User: The target is a general stress protein from Oxalobacteraceae, possibly just one domain: MQDWTTFYEKISAIKFAMLVTHDADGLMEARPFTTQAAGRDGAVWFFTATDSEAVADIRQNPTVLLCYADSSEHRFISSSGTASLVQDRALMEELWKPAFKLFFPQGLDDPALTLLRVDILKADIWDSGKSKMEQMLTMAKAAVGIDIDKDDLGKHSVLKK
The starting nanobody, numbered sequentially along the chain: QVQLVESGGGLVQAGGSLRLSCAASESISSLSRMGWFRQAPGPEREFVATIRLSDGKTYYRNSVKGRFTISRDNAKNTVYLQMNNMKPEDTAVYYCAATKGKDRFAQFSPIYWGQGTQVTVSS

Structure prediction before any mutation:
Amino acid sequence: MQDWTTFYEKISAIKFAMLVTHDADGLMEARPFTTQAAGRDGAVWFFTATDSEAVADIRQNPTVLLCYADSSEHRFISSSGTASLVQDRALMEELWKPAFKLFFPQGLDDPALTLLRVDILKADIWDSGKSKMEQMLTMAKAAVGIDIDKDDLGKHSVLKK
Amino acid sequence: QVQLVESGGGLVQAGGSLRLSCAASESISSLSRMGWFRQAPGPEREFVATIRLSDGKTYYRNSVKGRFTISRDNAKNTVYLQMNNMKPEDTAVYYCAATKGKDRFAQFSPIYWGQGTQVTVSS
Repeated sequence: MQDWTTFYEKISAIKFAMLVTHDADGLMEARPFTTQAAGRDGAVWFFTATDSEAVADIRQNPTVLLCYADSSEHRFISSSGTASLVQDRALMEELWKPAFKLFFPQGLDDPALTLLRVDILKADIWDSGKSKMEQMLTMAKAAVGIDIDKDDLGKHSVLKK
Repeated sequence: QVQLVESGGGLVQAGGSLRLSCAASESISSLSRMGWFRQAPGPEREFVATIRLSDGKTYYRNSVKGRFTISRDNAKNTVYLQMNNMKPEDTAVYYCAATKGKDRFAQFSPIYWGQGTQVTVSS
């Protein structure tokens, strides 16, 4: 069963998203973002820089799409929502890692450092739920007419708030 | 995949100098940031120095400012750490780090690490 708990677990496991925004001309722009927390306060959280193009886009149009893909698990997720910038020192301290100084040498005191909060409104999940060996067995059963569970062929789930 | 190979580590007396090199497997002009981290006995690597490759801007850990200099040689695809006036507390395994991301989103780009080189400062 797909629900919001399993959605957050899956995007946490994938970790990297393509964040899609609208630029000033209405064109869509995408770039990779790393998920720092999923489900905390019912949201998805990222570090970002206040002076980035992504943030400039979000300030003009906060509607975003987060796309996750794990080809090895045959799992793909498209989720739309609303992005906002959040200064929460306690959460930033919790999520911070020393290697992030490669990007933010001033650490948590960097004036450009911020959290991006995305409140997800809709998610589409494509998920096989099976290993490659299990998928081959399911297809072999189908080929010889043995009854199979429809969920063994993969599924598309839609979550909406 | 970017591969990074550190060299130049070794034993040095307090007050001495040592130069570390980090050779990248591809042109460093395709990378956005490179830097040096170090790990003494303890749970985490600590930041030492970084260079933004687009404009050459550098940043240093406070305890090494004025003693260490990070620099680059684009022709050799190499970043250097010149360490002067070394102290016993500089003893650590030094790691080179690099990323391709053009923005400051540490969490979306993989950080490529070298294997590390030991630096030991004797008193």

Reply: All structures and binding effects here are computed predictions, not measurements.

User: What happens with isoleucine in place of Phe105 and glycine in place of Ala106, in the binder's CDR3?

Reply: The modelled interaction is about as strong, so the starting design remains the running best. Phe105 rests against target Thr48 and Ala49, whereas isoleucine meets target Phe104, which binder Arg104 stops touching. Position 106 makes no steady contact either way.

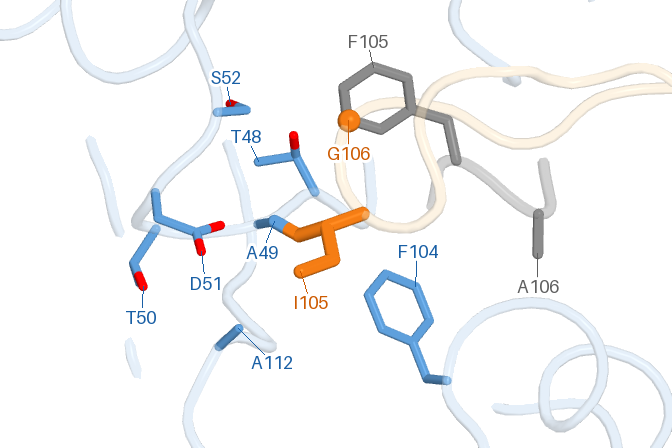
Ile105 and Gly106 near target Thr48, Ala49 and Phe104, with old side chains gray, new ones orange and target residues blue. Each close-up shows one of several predicted models, with close polar atoms joined by dashes; the text counts only contacts that most of the models share.

User: And glycine in place of Phe105, with alanine in place of Ser109?

Reply: This mutant outperforms in silico and becomes the running best. Gly105 only grazes the target strands around Phe33 and Thr48, and CDR3 position 109 loses its faint contacts. Shedding the ring may let the loop settle better, though the changes aren't separated here.

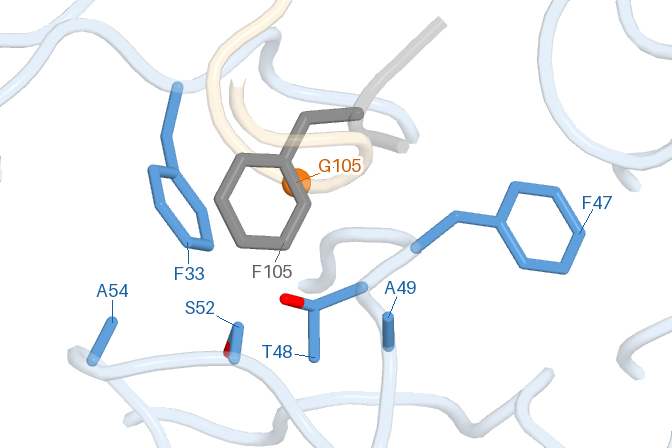
Glycine replacing Phe105, near target Phe33, Phe47, Thr48 and Ala49.

User: What about tyrosine in place of Arg33, in CDR1?

Reply: The modelled interface improves, and tyrosine is carried forward. Arginine touches target Leu102; tyrosine reaches both Leu102 and Phe103, a hydrophobic helical patch that plausibly suits a ring better than a charge. Binder Thr50 also gains a hydrogen bond to Leu102's backbone, and binder Ala97 meets its side of the helix at the same leucine.

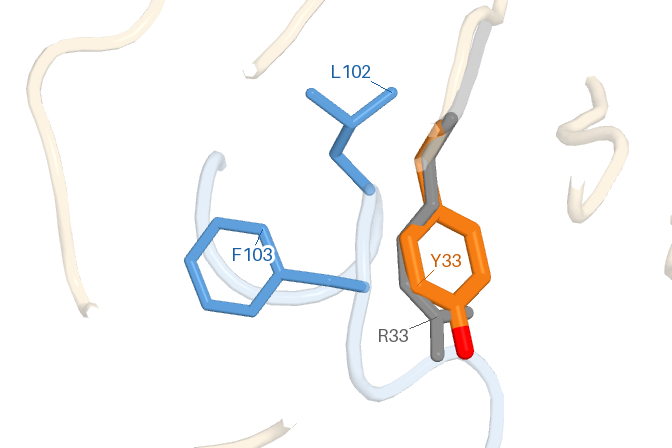
Tyrosine replacing Arg33, beside target Leu102 and Phe103.

User: Next, phenylalanine in place of Gly105 and serine in place of Ala106?

Reply: The mutant underperforms in silico and is dropped. The ring nestles among target Phe47, Thr48, Phe103, Phe104 and Leu113, while Ser106 keeps target Phe33 but loses Arg31. Binder Phe108 gives up its backbone hydrogen bond to target Thr34 and its contacts with target Phe47 and Phe100, suggesting that the two rings compete for space.

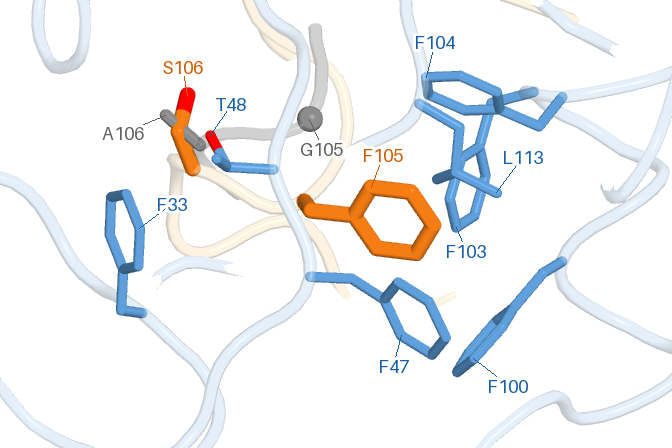
Phe105 and Ser106, with target Phe33, Phe47, Phe103, Phe104 and Leu113.

User: Does glutamate in place of CDR3's Gln107 matter?

Reply: The modelled interaction holds level, so glutamine stays. It brushes target Pro32, while glutamate lies against target Phe33, with no salt bridge appearing for the new charge.

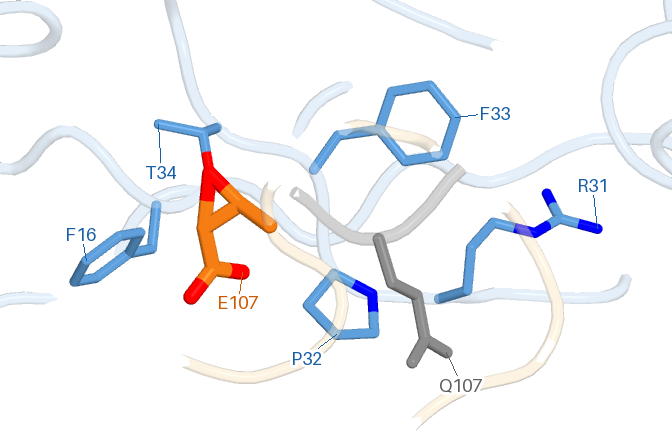
Glutamate replacing Gln107, near target Arg31, Pro32 and Phe33.

User: How about serine in place of both Ala106 and Pro110 in CDR3?

Reply: The modelled interaction gets stronger, making this the running best. Position 106 keeps target Arg31 and trades Phe33 for Pro32. Position 110 lets go of target Phe16, and binder Ile111 loses target Ala99 and Leu102. These contacts don't explain the gain; removing proline might relax the loop, but neither serine can be credited alone.

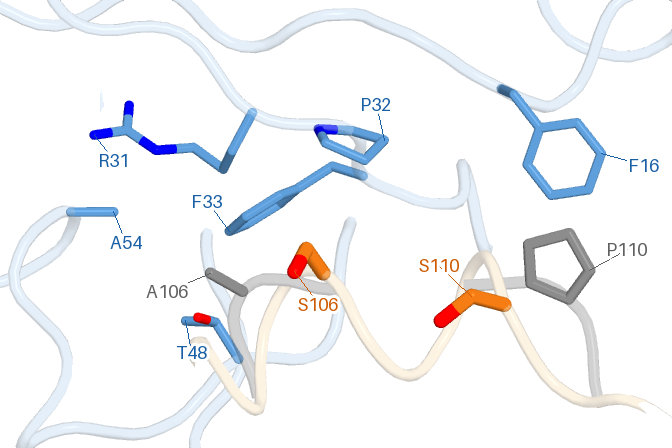
Ser106 and Ser110, with target Phe16, Arg31, Pro32 and Phe33.

User: Aspartate in place of CDR2's Thr50, with isoleucine in place of Ala97 at the base of CDR3?

Reply: The modelled interface deteriorates sharply, and both changes are discarded. No reliable binding arrangement emerges. In the running best, both residues touch target Leu102, and Thr50 also hydrogen-bonds to its backbone and contacts target Pro105. A buried charge, extra bulk or both could be responsible.

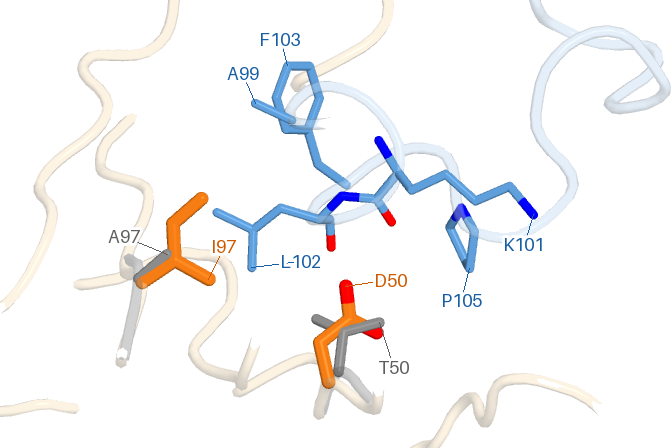
Asp50 and Ile97 overlaid on the earlier pose, near target Leu102 and Pro105.

User: What does leucine in place of Met34 do in CDR1?

Reply: In silico it performs about the same, and methionine stays. Both hardly reach target Leu102. Binder Asp103 gains a salt bridge to target Arg31, and binder Arg104 a contact with target Ala49, without evident benefit.

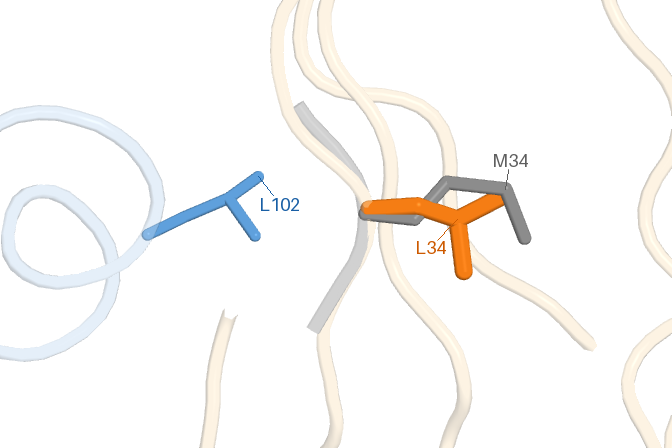
Leucine replacing Met34, near target Leu102.

User: And aspartate in place of Gln107?

Reply: It outperforms in silico and joins the running best. Both side chains lie against target Phe103, so the difference seems to arise nearby. Binder Asp103 gains contact with target Ser52 and a hydrogen bond to Glu53's backbone, and binder Phe108 reaches target Thr48. Meanwhile binder Ser106 leaves target Arg31 and Pro32, and binder Ala109 loses a backbone hydrogen bond to target Thr34. The shorter side chain may favor a different loop shape.

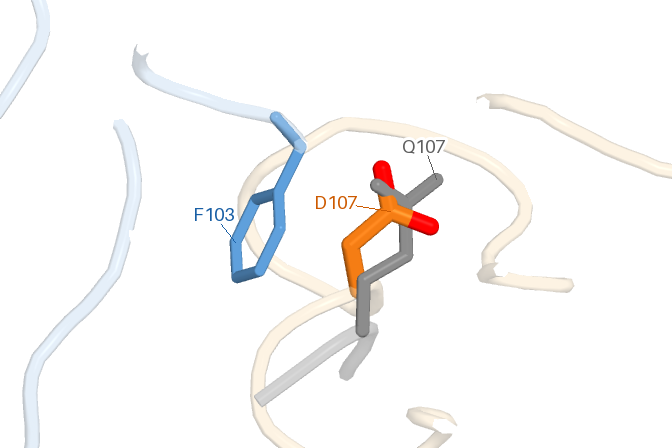
Aspartate replacing Gln107, beside target Phe103.

User: What about tyrosine in place of Thr50?

Reply: The mutant underperforms severely in silico, so threonine stays. The prediction finds no dependable placement on the target. Threonine's small, neutral side chain fits against target Leu102 and Pro105 while the residue bonds to Leu102's backbone, a fit that a large ring probably cannot reproduce.

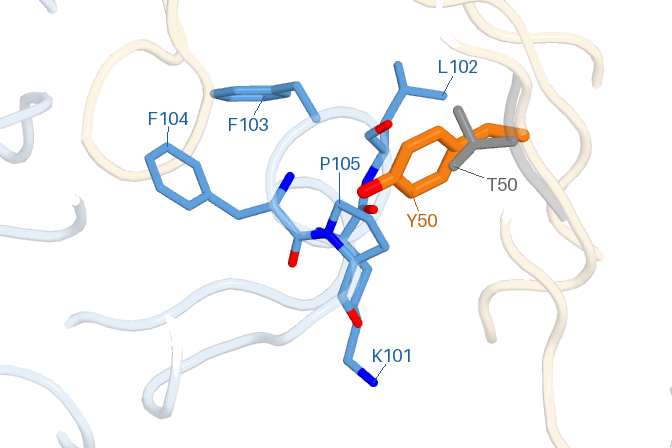
Tyr50 overlaid on the earlier pose, near target Leu102 and Pro105.

User: Phenylalanine in place of Gly105, on its own?

Reply: The modelled interaction gets much weaker, and glycine is kept. The ring reaches target Phe104, but binder Asp103 loses target Ser52 and Glu53, and binder Arg104 loses its hydrogen bond to target Phe103's backbone. Accommodating the ring apparently pulls its neighbors out of position.

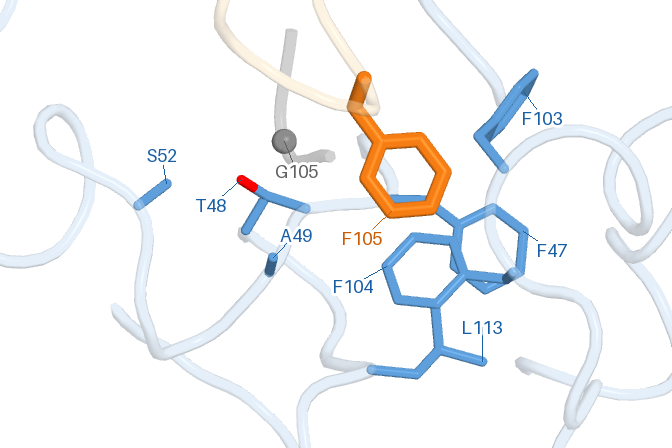
Phenylalanine replacing Gly105, among target Thr48, Ser52, Phe103 and Phe104.

User: Histidine in place of Ala97, together with glutamate in place of Asp107?

Reply: The modelled interface deteriorates greatly, leaving the running best unchanged. No trustworthy arrangement is predicted to replace Ala97's contact with target Leu102 and Asp107's with target Phe103. Glutamate was tolerated in an earlier design, so crowding at 97 is the likelier cause, though it isn't isolated.

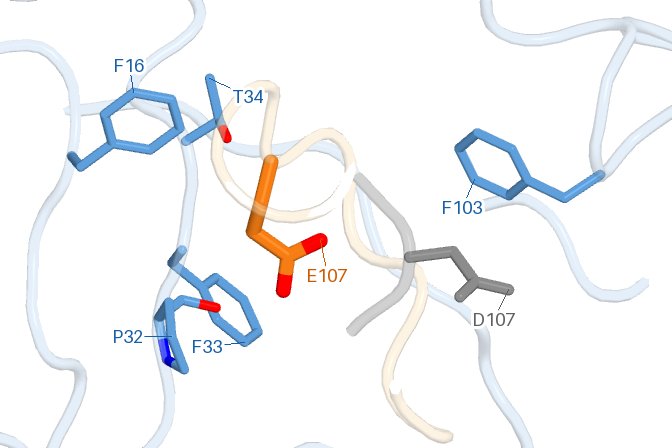
Glu107 overlaid on the earlier pose, with target Phe16, Phe33 and Phe103.

User: Alanine in place of Tyr33 and valine in place of CDR3's Arg104?

Reply: This pair underperforms by a wide margin in silico and is set aside. The binder shifts on the target. Ala33 keeps target Leu102 but loses Phe103. Val104 finds target Phe47, Phe100 and Phe103, but lacks arginine's salt bridge to target Asp110 and its bond to Phe103's backbone. Binder Thr50's hydrogen bond goes too. The new hydrophobic contacts seem poor compensation, though either change could dominate.

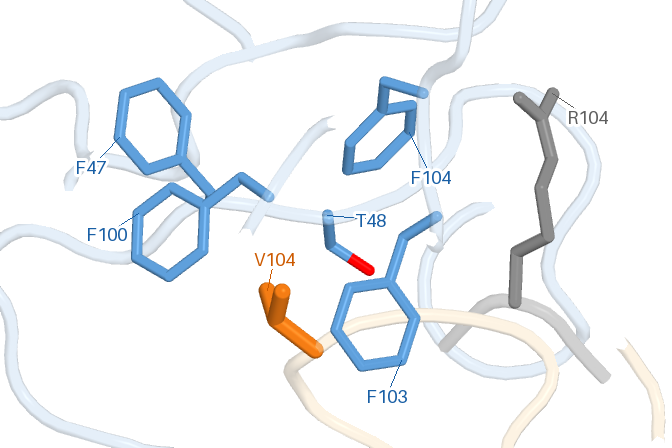
Valine replacing Arg104, with target Phe47, Phe100 and Phe103 and the old binder overlaid on the new pose.

User: What about leucine in place of Gly105?

Reply: The modelled interaction becomes far weaker, so glycine stays. Leucine presses against target Phe33 and Thr48, which glycine only skims, yet binder Asp103 and Arg104 lose the same contacts as with phenylalanine alone. That points to bulk, or the loss of glycine's backbone freedom, rather than aromaticity.

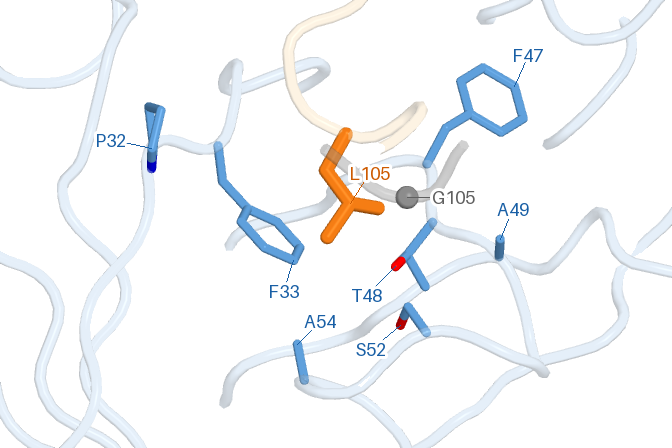
Leucine replacing Gly105, near target Phe33, Thr48 and Ser52.

User: And valine in place of Met34?

Reply: The modelled interface is essentially unchanged, and methionine remains. Valine too makes only glancing contact with target Leu102, so this position seems indifferent among the hydrophobic residues tried.

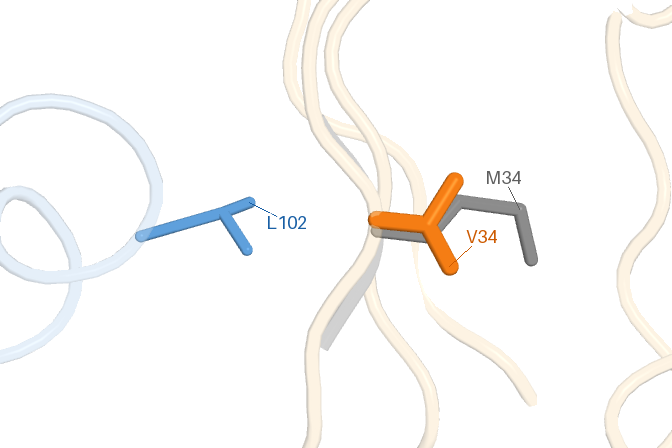
Valine replacing Met34, near target Leu102.

User: Which design is best overall, and what does this target want?

Reply: The best carries Tyr33, Gly105, Ser106, Asp107, Ala109 and Ser110. It far outperforms the start in silico, with a confidently predicted interface: QVQLVESGGGLVQAGGSLRLSCAASESISSLSYMGWFRQAPGPEREFVATIRLSDGKTYYRNSVKGRFTISRDNAKNTVYLQMNNMKPEDTAVYYCAATKGKDRGSDFASIYWGQGTQVTVSS

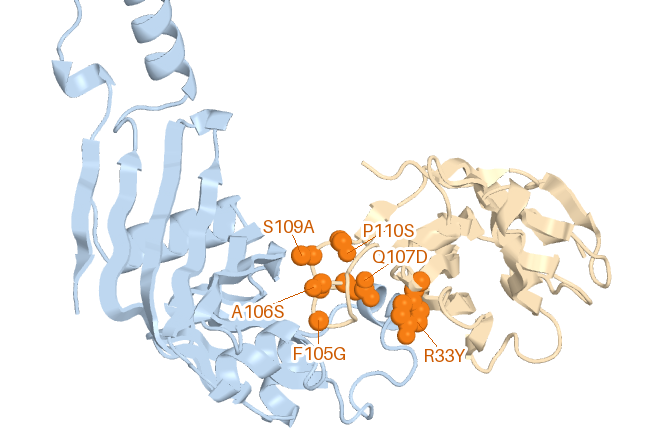
The final complex, with the target pale blue, the binder pale orange and changed side chains as orange spheres.

The predictions favor a largely hydrophobic cradle for the target's helix from Ala99 to Phe103. Binder Tyr33 covers Leu102 and Phe103, supported by framework Phe37 and Trp113 and by CDR3's Thr99 and Ile111. Beside target Leu102, they favor small residues: hydrogen-bonding Thr50 and, less certainly, Ala97.

In CDR3, they favor Phe108's ring in the cluster of target Phe47, Phe100, Phe103, Phe104 and Leu113, with its backbone bonded to target Thr34 and binder Ala109 against target Phe16, Pro32 and Phe33. Polar anchors complete the fit: binder Arg104 pairs with target Asp110, and binder Asp103 bonds to target Glu53's backbone. Glycine is preferred at 105 and aspartate at 107.

They disfavor bulk at binder positions 50 and 105, and probably 97, as well as removing Tyr33 and Arg104 together. Extra contacts tend not to pay when they displace the backbone hydrogen bonds.